# Reading an Interface Through Replacements: A Minibinder Against a Bacterial Lysozyme

The target is a lysozyme from Bacteroidota, possibly one domain of the full protein. Lysozymes cut the peptidoglycan of bacterial cell walls. All structures and outcomes here were computed from models, and no binding was measured.

Target sequence: MNWKAFLNLLVTYEGLKTSAYKDSVGIYTIGIGTIKYPNGTPVKKGDKCTEAQAYEYAEHEAKIKLEAIKKMLKVEQTDNQLMALLSLAYNIGEGGLRTSTLLKSINEGKDIATIEENWLRWNKGTVNGKKVELKGLTVRRKSELKLYKTA

Starting design: EEFIVKAAKKILKKFGKYKSEKKKEKFVLELFLSSKFGRIIDEIGKNPEKIKKELNKKERKLLKDFLKVVEETYDEYELDLDLFDQ

In silico complex, binder last:
Amino acid sequence: MNWKAFLNLLVTYEGLKTSAYKDSVGIYTIGIGTIKYPNGTPVKKGDKCTEAQAYEYAEHEAKIKLEAIKKMLKVEQTDNQLMALLSLAYNIGEGGLRTSTLLKSINEGKDIATIEENWLRWNKGTVNGKKVELKGLTVRRKSELKLYKTA
Amino acid sequence: EEFIVKAAKKILKKFGKYKSEKKKEKFVLELFLSSKFGRIIDEIGKNPEKIKKELNKKERKLLKDFLKVVEETYDEYELDLDLFDQ
Repeated sequence: MNWKAFLNLLVTYEGLKTSAYKDSVGIYTIGIGTIKYPNGTPVKKGDKCTEAQAYEYAEHEAKIKLEAIKKMLKVEQTDNQLMALLSLAYNIGEGGLRTSTLLKSINEGKDIATIEENWLRWNKGTVNGKKVELKGLTVRRKSELKLYKTA
Repeated sequence: EEFIVKAAKKILKKFGKYKSEKKKEKFVLELFLSSKFGRIIDEIGKNPEKIKKELNKKERKLLKDFLKVVEETYDEYELDLDLFDQ
């Protein structure tokens, strides 16, 4: 796994901050979207880190998530495919991936068109009681699919 | 572990201060656009009985309402909403 490439991808979604900040949902965050340090302690107001530490914290979490994803898979996936799945799981959760039609399609060896359809479904929000497309999620899903399809 | 329960409580507190369904939907939508959603959903799914035990009755009602909004968007999560009915 090219961890530097994956973490740089995460920076495009999360940013990189060397001082702790309170995000829009009220959770203290540092580095590349880190909310809990590798030793299990939470990020607090006033915390600081270096860029090197930001990458270290993010890599620790990403490795744990990747191992969980590998346990769900019944077919081989390339490093690029694993990176794409990891990016998706950061957004929808390991639990969402585990019970998804997408994962079932991958494990059943369905064709790429089926996998793309089931991946792109993860681009919705509820507005006025109706499911609507969120363009930002569609852009992210398409970027993940481009990676998934790259040898 | 206990930190993740505290983070979930903070999200539920913010969710609960919105009085209209529109504002609750908007909060969940903003959460979907962030990396925090995946982490929270995963924590709930790892040990839902522990989450239930750590929450009071008001917080459990809020969690159920929060998960209902999630389920309205994505029914593939296989959420056990009935677990939080007490």

The starting design was an 86-residue, largely helical minibinder. In the model, its first helix set Phe3 and Ile11 against target Ile35 and Ile27. Its second helix ran from Glu25, beside target Asn128, to Leu33, beside target Leu137. The third helix placed Lys36 and Arg39 near acidic target residues, Asp23 and Glu61. Near the end of the chain, a loop carried Tyr74, Glu76 and Tyr77 to target Trp122 and Thr101.

Each trial began from the parent sequence, the best design so far. Replacements were carried forward only when the new design was predicted to bind more tightly. Residues not labelled as the target's belong to the binder.

## Trial 1: phenylalanine 37 to valine, glutamate 76 to aspartate, tyrosine 77 to lysine

Together, these three replacements were predicted to diminish binding severely, so the parent sequence stood. Phe37 had only grazed target Asn91 and Ile92. Glu76 had hydrogen-bonded to target Thr101, and Tyr77 had rested on target Gly96 and Trp122. The model could no longer place the binder with confidence, leaving no new contacts to compare. Lysine has no aromatic ring to offer Trp122, which may have contributed, but the trial could not separate the three.

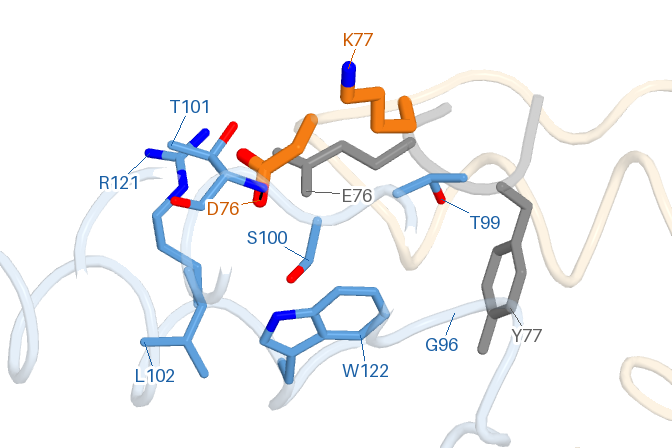
Close-up of glutamate 76 to aspartate and tyrosine 77 to lysine near target Thr101 and Trp122, with old side chains gray, new ones orange and target residues blue. Dashes in these pictures mark polar contacts in a single prediction; only those that persist from model to model count as bonds in the text.

## Trial 2: leucine 31 to methionine, leucine 33 to phenylalanine, glutamate 76 to aspartate

This combination was predicted to bind far more weakly than the parent sequence, which was kept. Met31 still touched target Val25, as Leu31 had, and Phe33 added target Leu134 to the existing contact with Leu137. The clear loss was at position 76: Asp76 kept its backbone hydrogen bond to target Thr99 but lost every contact with target Thr101. Aspartate's shorter side chain may explain that lost reach, though not necessarily the whole outcome.

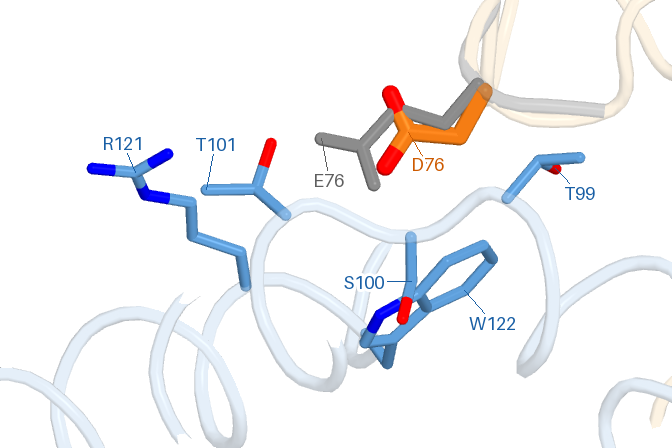
Close-up of glutamate 76 to aspartate, with target Thr99, Thr101, Arg121 and Trp122.

## Trial 3: isoleucine 11 to serine, serine 35 to leucine, glutamate 78 to methionine

The triple replacement was predicted to diminish binding, and the parent sequence stayed in place. Ile11 had packed against target Ile27, while Ser11 made only fleeting contact there. Leu35 touched target Glu14 and Tyr90 but gave up the hydrogen bond Ser35 had made to Glu14. Met78 still lay on target Thr99. One plausible cost was swapping an oily side chain for a small polar one at position 11, but no single change was isolated.

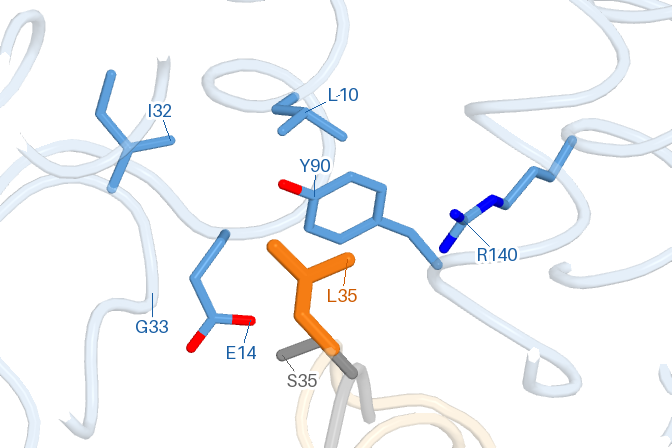
Close-up of serine 35 to leucine, with target Glu14, Gly33 and Tyr90.

## Trial 4: glutamate 25 to methionine, serine 35 to threonine, glutamate 76 to methionine

With these replacements, the design was predicted to bind much more weakly, and nothing was carried forward. Glu25 had hydrogen-bonded to the backbone of target Asn128 and Gly129, Ser35 to target Glu14, and Glu76 to target Thr101. No reliable placement remained from which to read the new contacts. Methionine cannot replace the hydrogen bonds of a glutamate side chain, a possible problem at both 25 and 76.

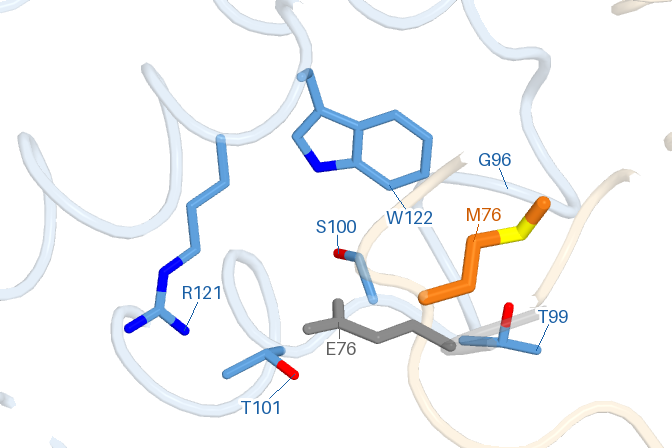
Close-up of glutamate 76 to methionine, with target Thr99, Thr101, Arg121 and Trp122.

## Trial 5: glutamate 25 to glycine, phenylalanine 32 to threonine, glycine 38 to serine

Binding was predicted to fall steeply, so the parent sequence remained. The binder shifted on the target. Gly25 made no lasting contact, and Thr32 touched target Leu134 while the backbone hydrogen bond to target Asn91 passed to Leu33. Ser38 hydrogen-bonded to the backbone of target Tyr90 and Asn91. Lys10 gained contact with target Gly26, but Ile11, Phe27 and Leu29 each lost packing. Losing the large ring at position 32 may have loosened the fit, though the three effects remain entangled.

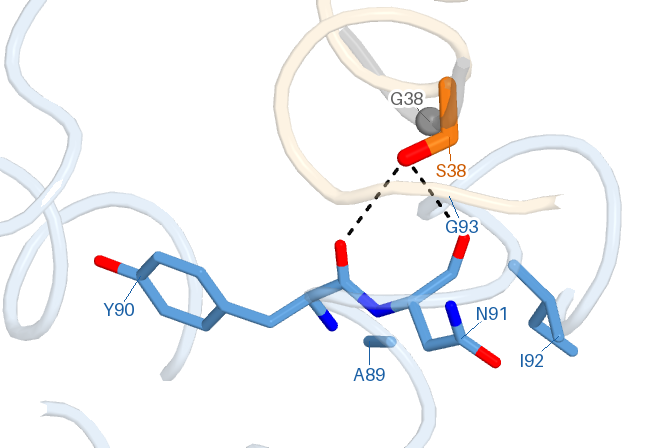
Close-up of glycine 38 to serine, with target Tyr90, Asn91 and Ile92.

## Trial 6: leucine 33 to phenylalanine

Tested alone, this replacement was predicted to diminish binding, and leucine was retained. Leu33 had packed on target Leu137; Phe33 covered Leu134 and Gly136 as well. Meanwhile, Glu25 lost its packing on target Asn128. More contact did not bring a better prediction, perhaps because the larger ring crowded its surroundings.

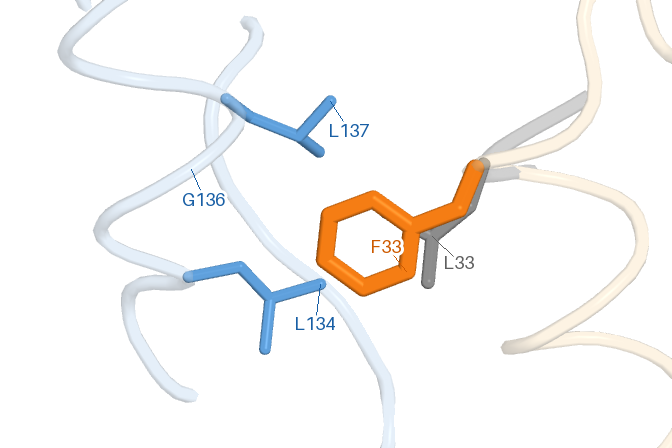
Close-up of leucine 33 to phenylalanine, with target Leu134, Gly136 and Leu137.

## Trial 7: tyrosine 74 to lysine

This single replacement was predicted to weaken binding drastically, so Tyr74 stayed. The tyrosine had packed on target Trp122 and Lys124, with its side chain hydrogen-bonded to the backbone of target Asn123 and Lys124. With lysine, the model gave no trustworthy placement. A likely reason is that lysine removed an aromatic ring and brought a positive charge toward target Lys124.

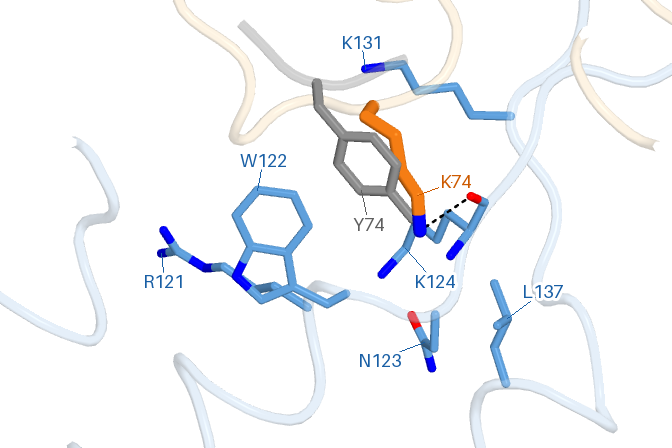
Close-up of tyrosine 74 to lysine, with target Trp122, Asn123 and Lys124.

## Trial 8: glutamate 25 to glutamine

This replacement was predicted to boost binding, and the new design became the parent sequence. Gln25 kept a hydrogen bond to the backbone of target Asn128, lost the one to Gly129, and packed on target Val127. Nearby, Lys26 also reached Val127, and Leu29 gained target Gly125 and Val132. Against that, Thr73 lost its side-chain hydrogen bond to target Thr126, and Tyr74 its packing on Trp122. Glutamine may suit this uncharged stretch because it can hydrogen-bond without carrying a charge.

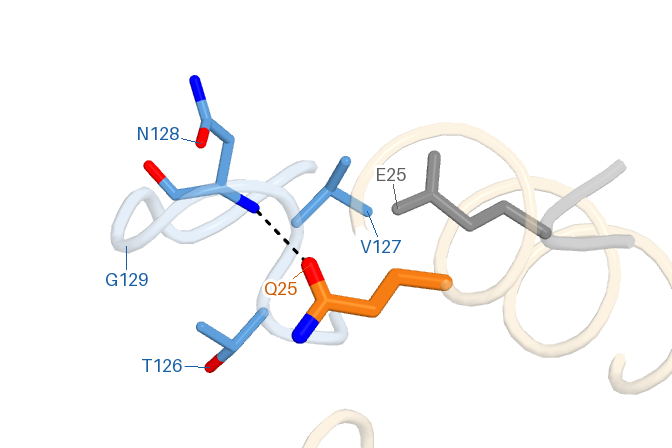
Close-up of glutamate 25 to glutamine, with target Thr126, Val127, Asn128 and Gly129.

## Trial 9: leucine 33 to glutamine, lysine 36 to isoleucine, valine 69 to threonine

The three replacements together were predicted to make the design bind more tightly, and all were carried into the new parent sequence. Gln33 kept target Leu134 but left Leu137. Ile36 still packed on target Asp23 but gave up the salt bridge Lys36 had formed with it. Position 69 touched nothing on the target before or after. Elsewhere, Arg39 gained a hydrogen bond to the backbone of target Ile32, and Phe32 packed on target Asn91. The contacts do not clearly explain the gain, nor show which replacement mattered.

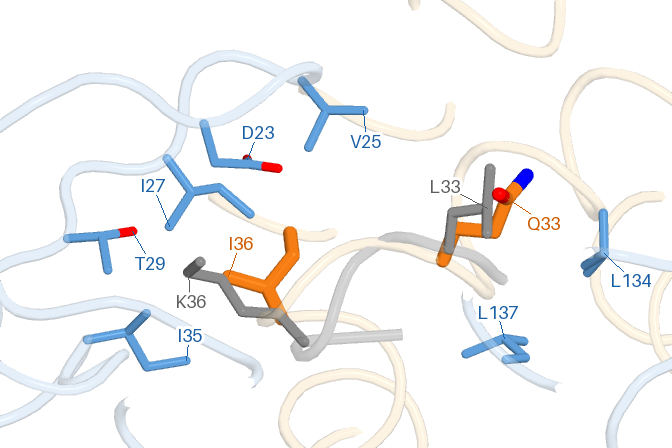
Close-up of lysine 36 to isoleucine and leucine 33 to glutamine, with target Asp23, Ile35, Leu134 and Leu137.

## Trial 10: phenylalanine 32 to tyrosine

Adding this hydroxyl was predicted to diminish binding, so phenylalanine was kept. Both side chains packed on target Ile92, Trp122 and Leu137, and the backbone hydrogen bond to target Asn91 survived. Tyr32 even gained a hydrogen bond to the backbone of Trp122. The added polar group may have fitted poorly among largely apolar neighbours, at a cost the new bond did not repay.

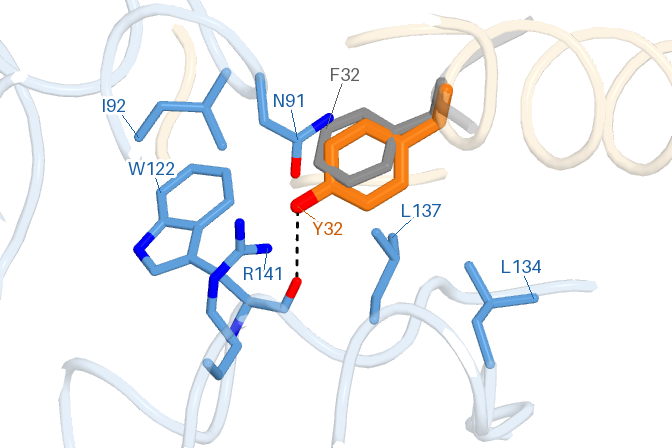
Close-up of phenylalanine 32 to tyrosine, with target Asn91, Ile92, Trp122 and Leu137.

## Trial 11: lysine 22 to glutamate, phenylalanine 32 to tyrosine, glutamate 76 to aspartate

This set was predicted to bind far more weakly, leaving the parent sequence unchanged. Glu22 packed on target Asn128, which Lys22 had scarcely met. Tyr32 again hydrogen-bonded to the backbone of target Trp122. Asp76 kept its hydrogen bonds to target Thr101 but lost the backbone bond to Thr99 and the salt bridge to Arg121. The drop was larger than for tyrosine 32 alone, so the other changes probably added to it, but their shares are unknown.

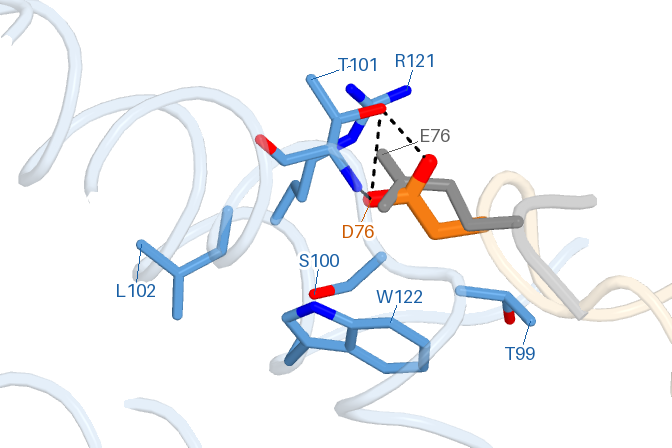
Close-up of glutamate 76 to aspartate, with target Thr99, Thr101, Arg121 and Trp122.

## Trial 12: threonine 73 to valine

Here the prediction was essentially unchanged, and threonine remained. Both residues packed on target Gly125 and made a backbone-to-backbone hydrogen bond with target Thr126. Since the backbone supplied that bond, the side chain's loss of a hydroxyl probably mattered little.

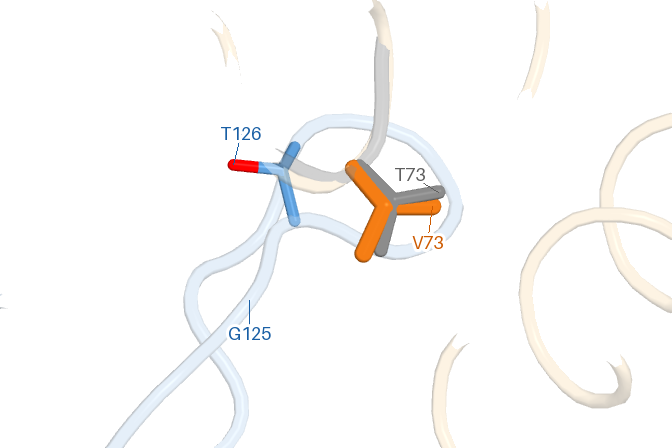
Close-up of threonine 73 to valine, with target Gly125 and Thr126.

## Trial 13: serine 34 to arginine, glutamate 76 to aspartate, tyrosine 77 to glutamine

Predicted binding dropped heavily with this trio, which was set aside. Arg34 only skimmed target Ser24 and Asn91. Asp76 lost its links to target Thr99 and Arg121, while Gln77 kept Trp122 but lost Gly96 and the hydrogen bond to the backbone of Ile92. Glutamine's lack of an aromatic ring may have hurt, but the trial did not isolate it.

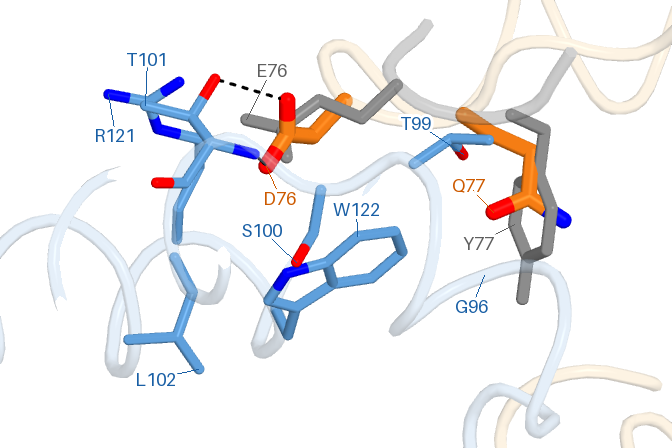
Close-up of glutamate 76 to aspartate and tyrosine 77 to glutamine, with target Gly96, Thr99, Thr101 and Trp122.

## Trial 14: glycine 38 to alanine, arginine 39 to glutamine, glutamate 78 to aspartate

The combined design was predicted to bind about as well as the parent sequence, which was retained. Ala38 lost the backbone hydrogen bond to target Asn91. Gln39 lost salt bridges to target Glu14 and Glu61, keeping a hydrogen bond to the backbone of Gly33. Asp78 still packed on target Thr99. The contacts alone would suggest a loss, and they do not explain why none was predicted.

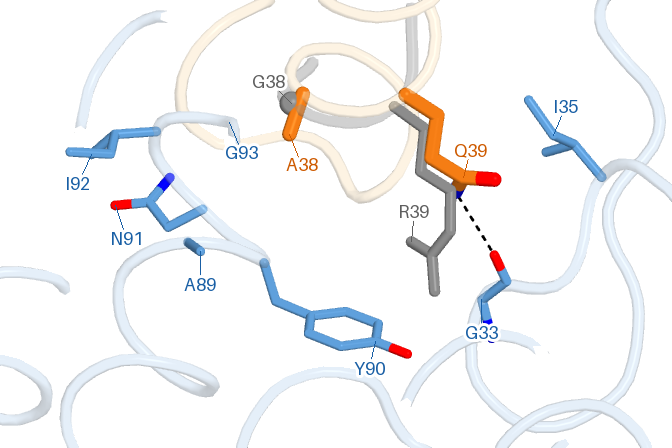
Close-up of arginine 39 to glutamine and glycine 38 to alanine, with target Gly33, Ile35, Tyr90 and Asn91.

## Trial 15: tyrosine 77 to glutamate

On its own, this replacement was predicted to cut binding severely, and tyrosine stayed. Glu77 hydrogen-bonded to target Thr101, but the contacts with target Ile92, Gly96 and Trp122 vanished. Tyr74 also lost packing on target Lys124 and Gly125. An acidic side chain without a ring was probably a poor substitute beside Trp122.

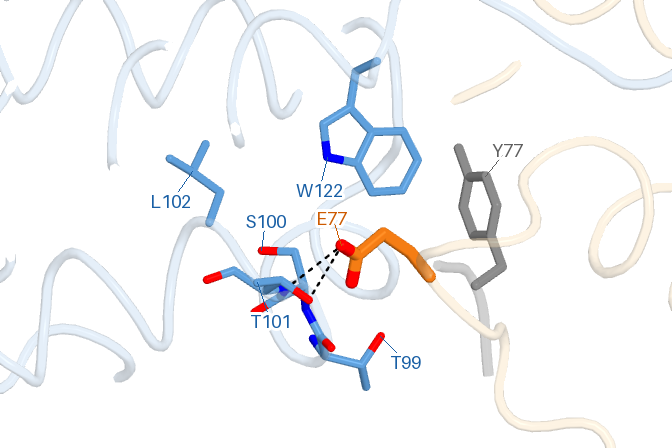
Close-up of tyrosine 77 to glutamate, with the old binder laid onto the new pose and target Thr99, Thr101 and Trp122 shown.

## Trial 16: glutamine 33 to asparagine

Shortening this side chain was predicted to leave binding level, so glutamine was kept. Both residues packed on target Leu134. They share the same polar, uncharged chemistry, which may be why the small difference in length had little effect.

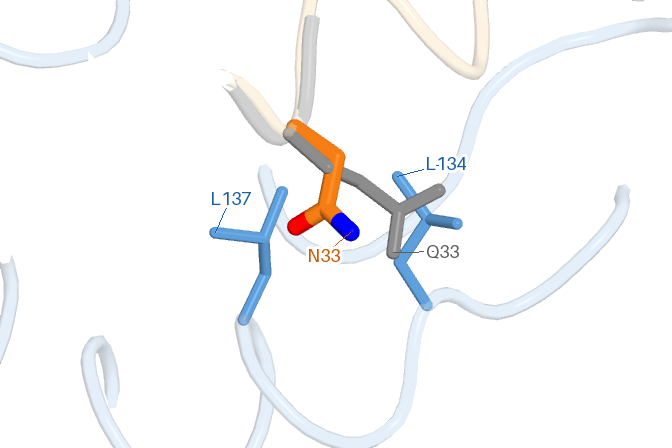
Close-up of glutamine 33 to asparagine, with target Leu134 and Leu137.

## Trial 17: serine 35 to threonine

Predicted binding again held steady, and the parent sequence kept its serine. Either residue packed on target Glu14. Both are small and carry a hydroxyl, so the extra methyl group apparently made little difference.

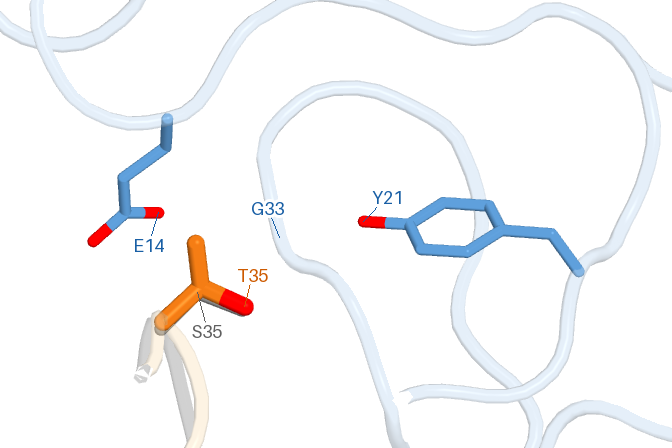
Close-up of serine 35 to threonine, with target Glu14, Tyr21 and Gly33.

## The best design

The best design was the parent sequence established in trial 9. It carried glutamine 25, glutamine 33, isoleucine 36 and threonine 69, and was predicted to bind far more tightly than the starting design.

Final design: EEFIVKAAKKILKKFGKYKSEKKKQKFVLELFQSSIFGRIIDEIGKNPEKIKKELNKKERKLLKDFLKTVEETYDEYELDLDLFDQ

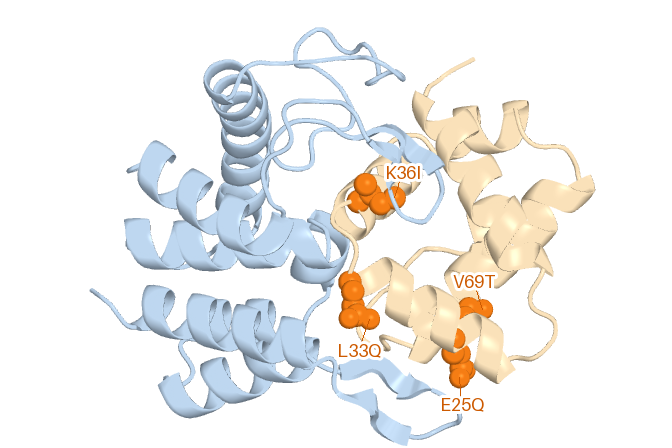
The whole final complex, with the target pale blue, the binder pale orange and the side chains that differ from the start shown as orange spheres.

## What this target wants from a binder

The predictions most clearly favor aromatic residues around target Trp122. Tyrosine is preferred at 74 and 77: lysine at 74 and glutamate at 77 each caused a large predicted loss alone. Phenylalanine is favored at 32, where even tyrosine was worse.

Glutamate 76 also deserves protection. Its contacts with target Thr99, Thr101 and Arg121 suit a side chain with both charge and reach. Every set that altered it fell sharply, though it was never tested alone.

Along the second helix, the predictions favor neutral, hydrogen-bonding glutamine at 25. At 33, glutamine and asparagine performed alike, while phenylalanine was worse than leucine. Isoleucine 36 belonged to a successful group, so its own value is uncertain.

Some positions appear forgiving: serine or threonine at 35, and threonine or valine at 73. The changes at 38, 39 and 78 were tolerated together, which does not show that each is neutral. The broad advice is to keep the aromatic cluster, avoid putting charge in its place, and avoid judging a replacement by its number of contacts alone.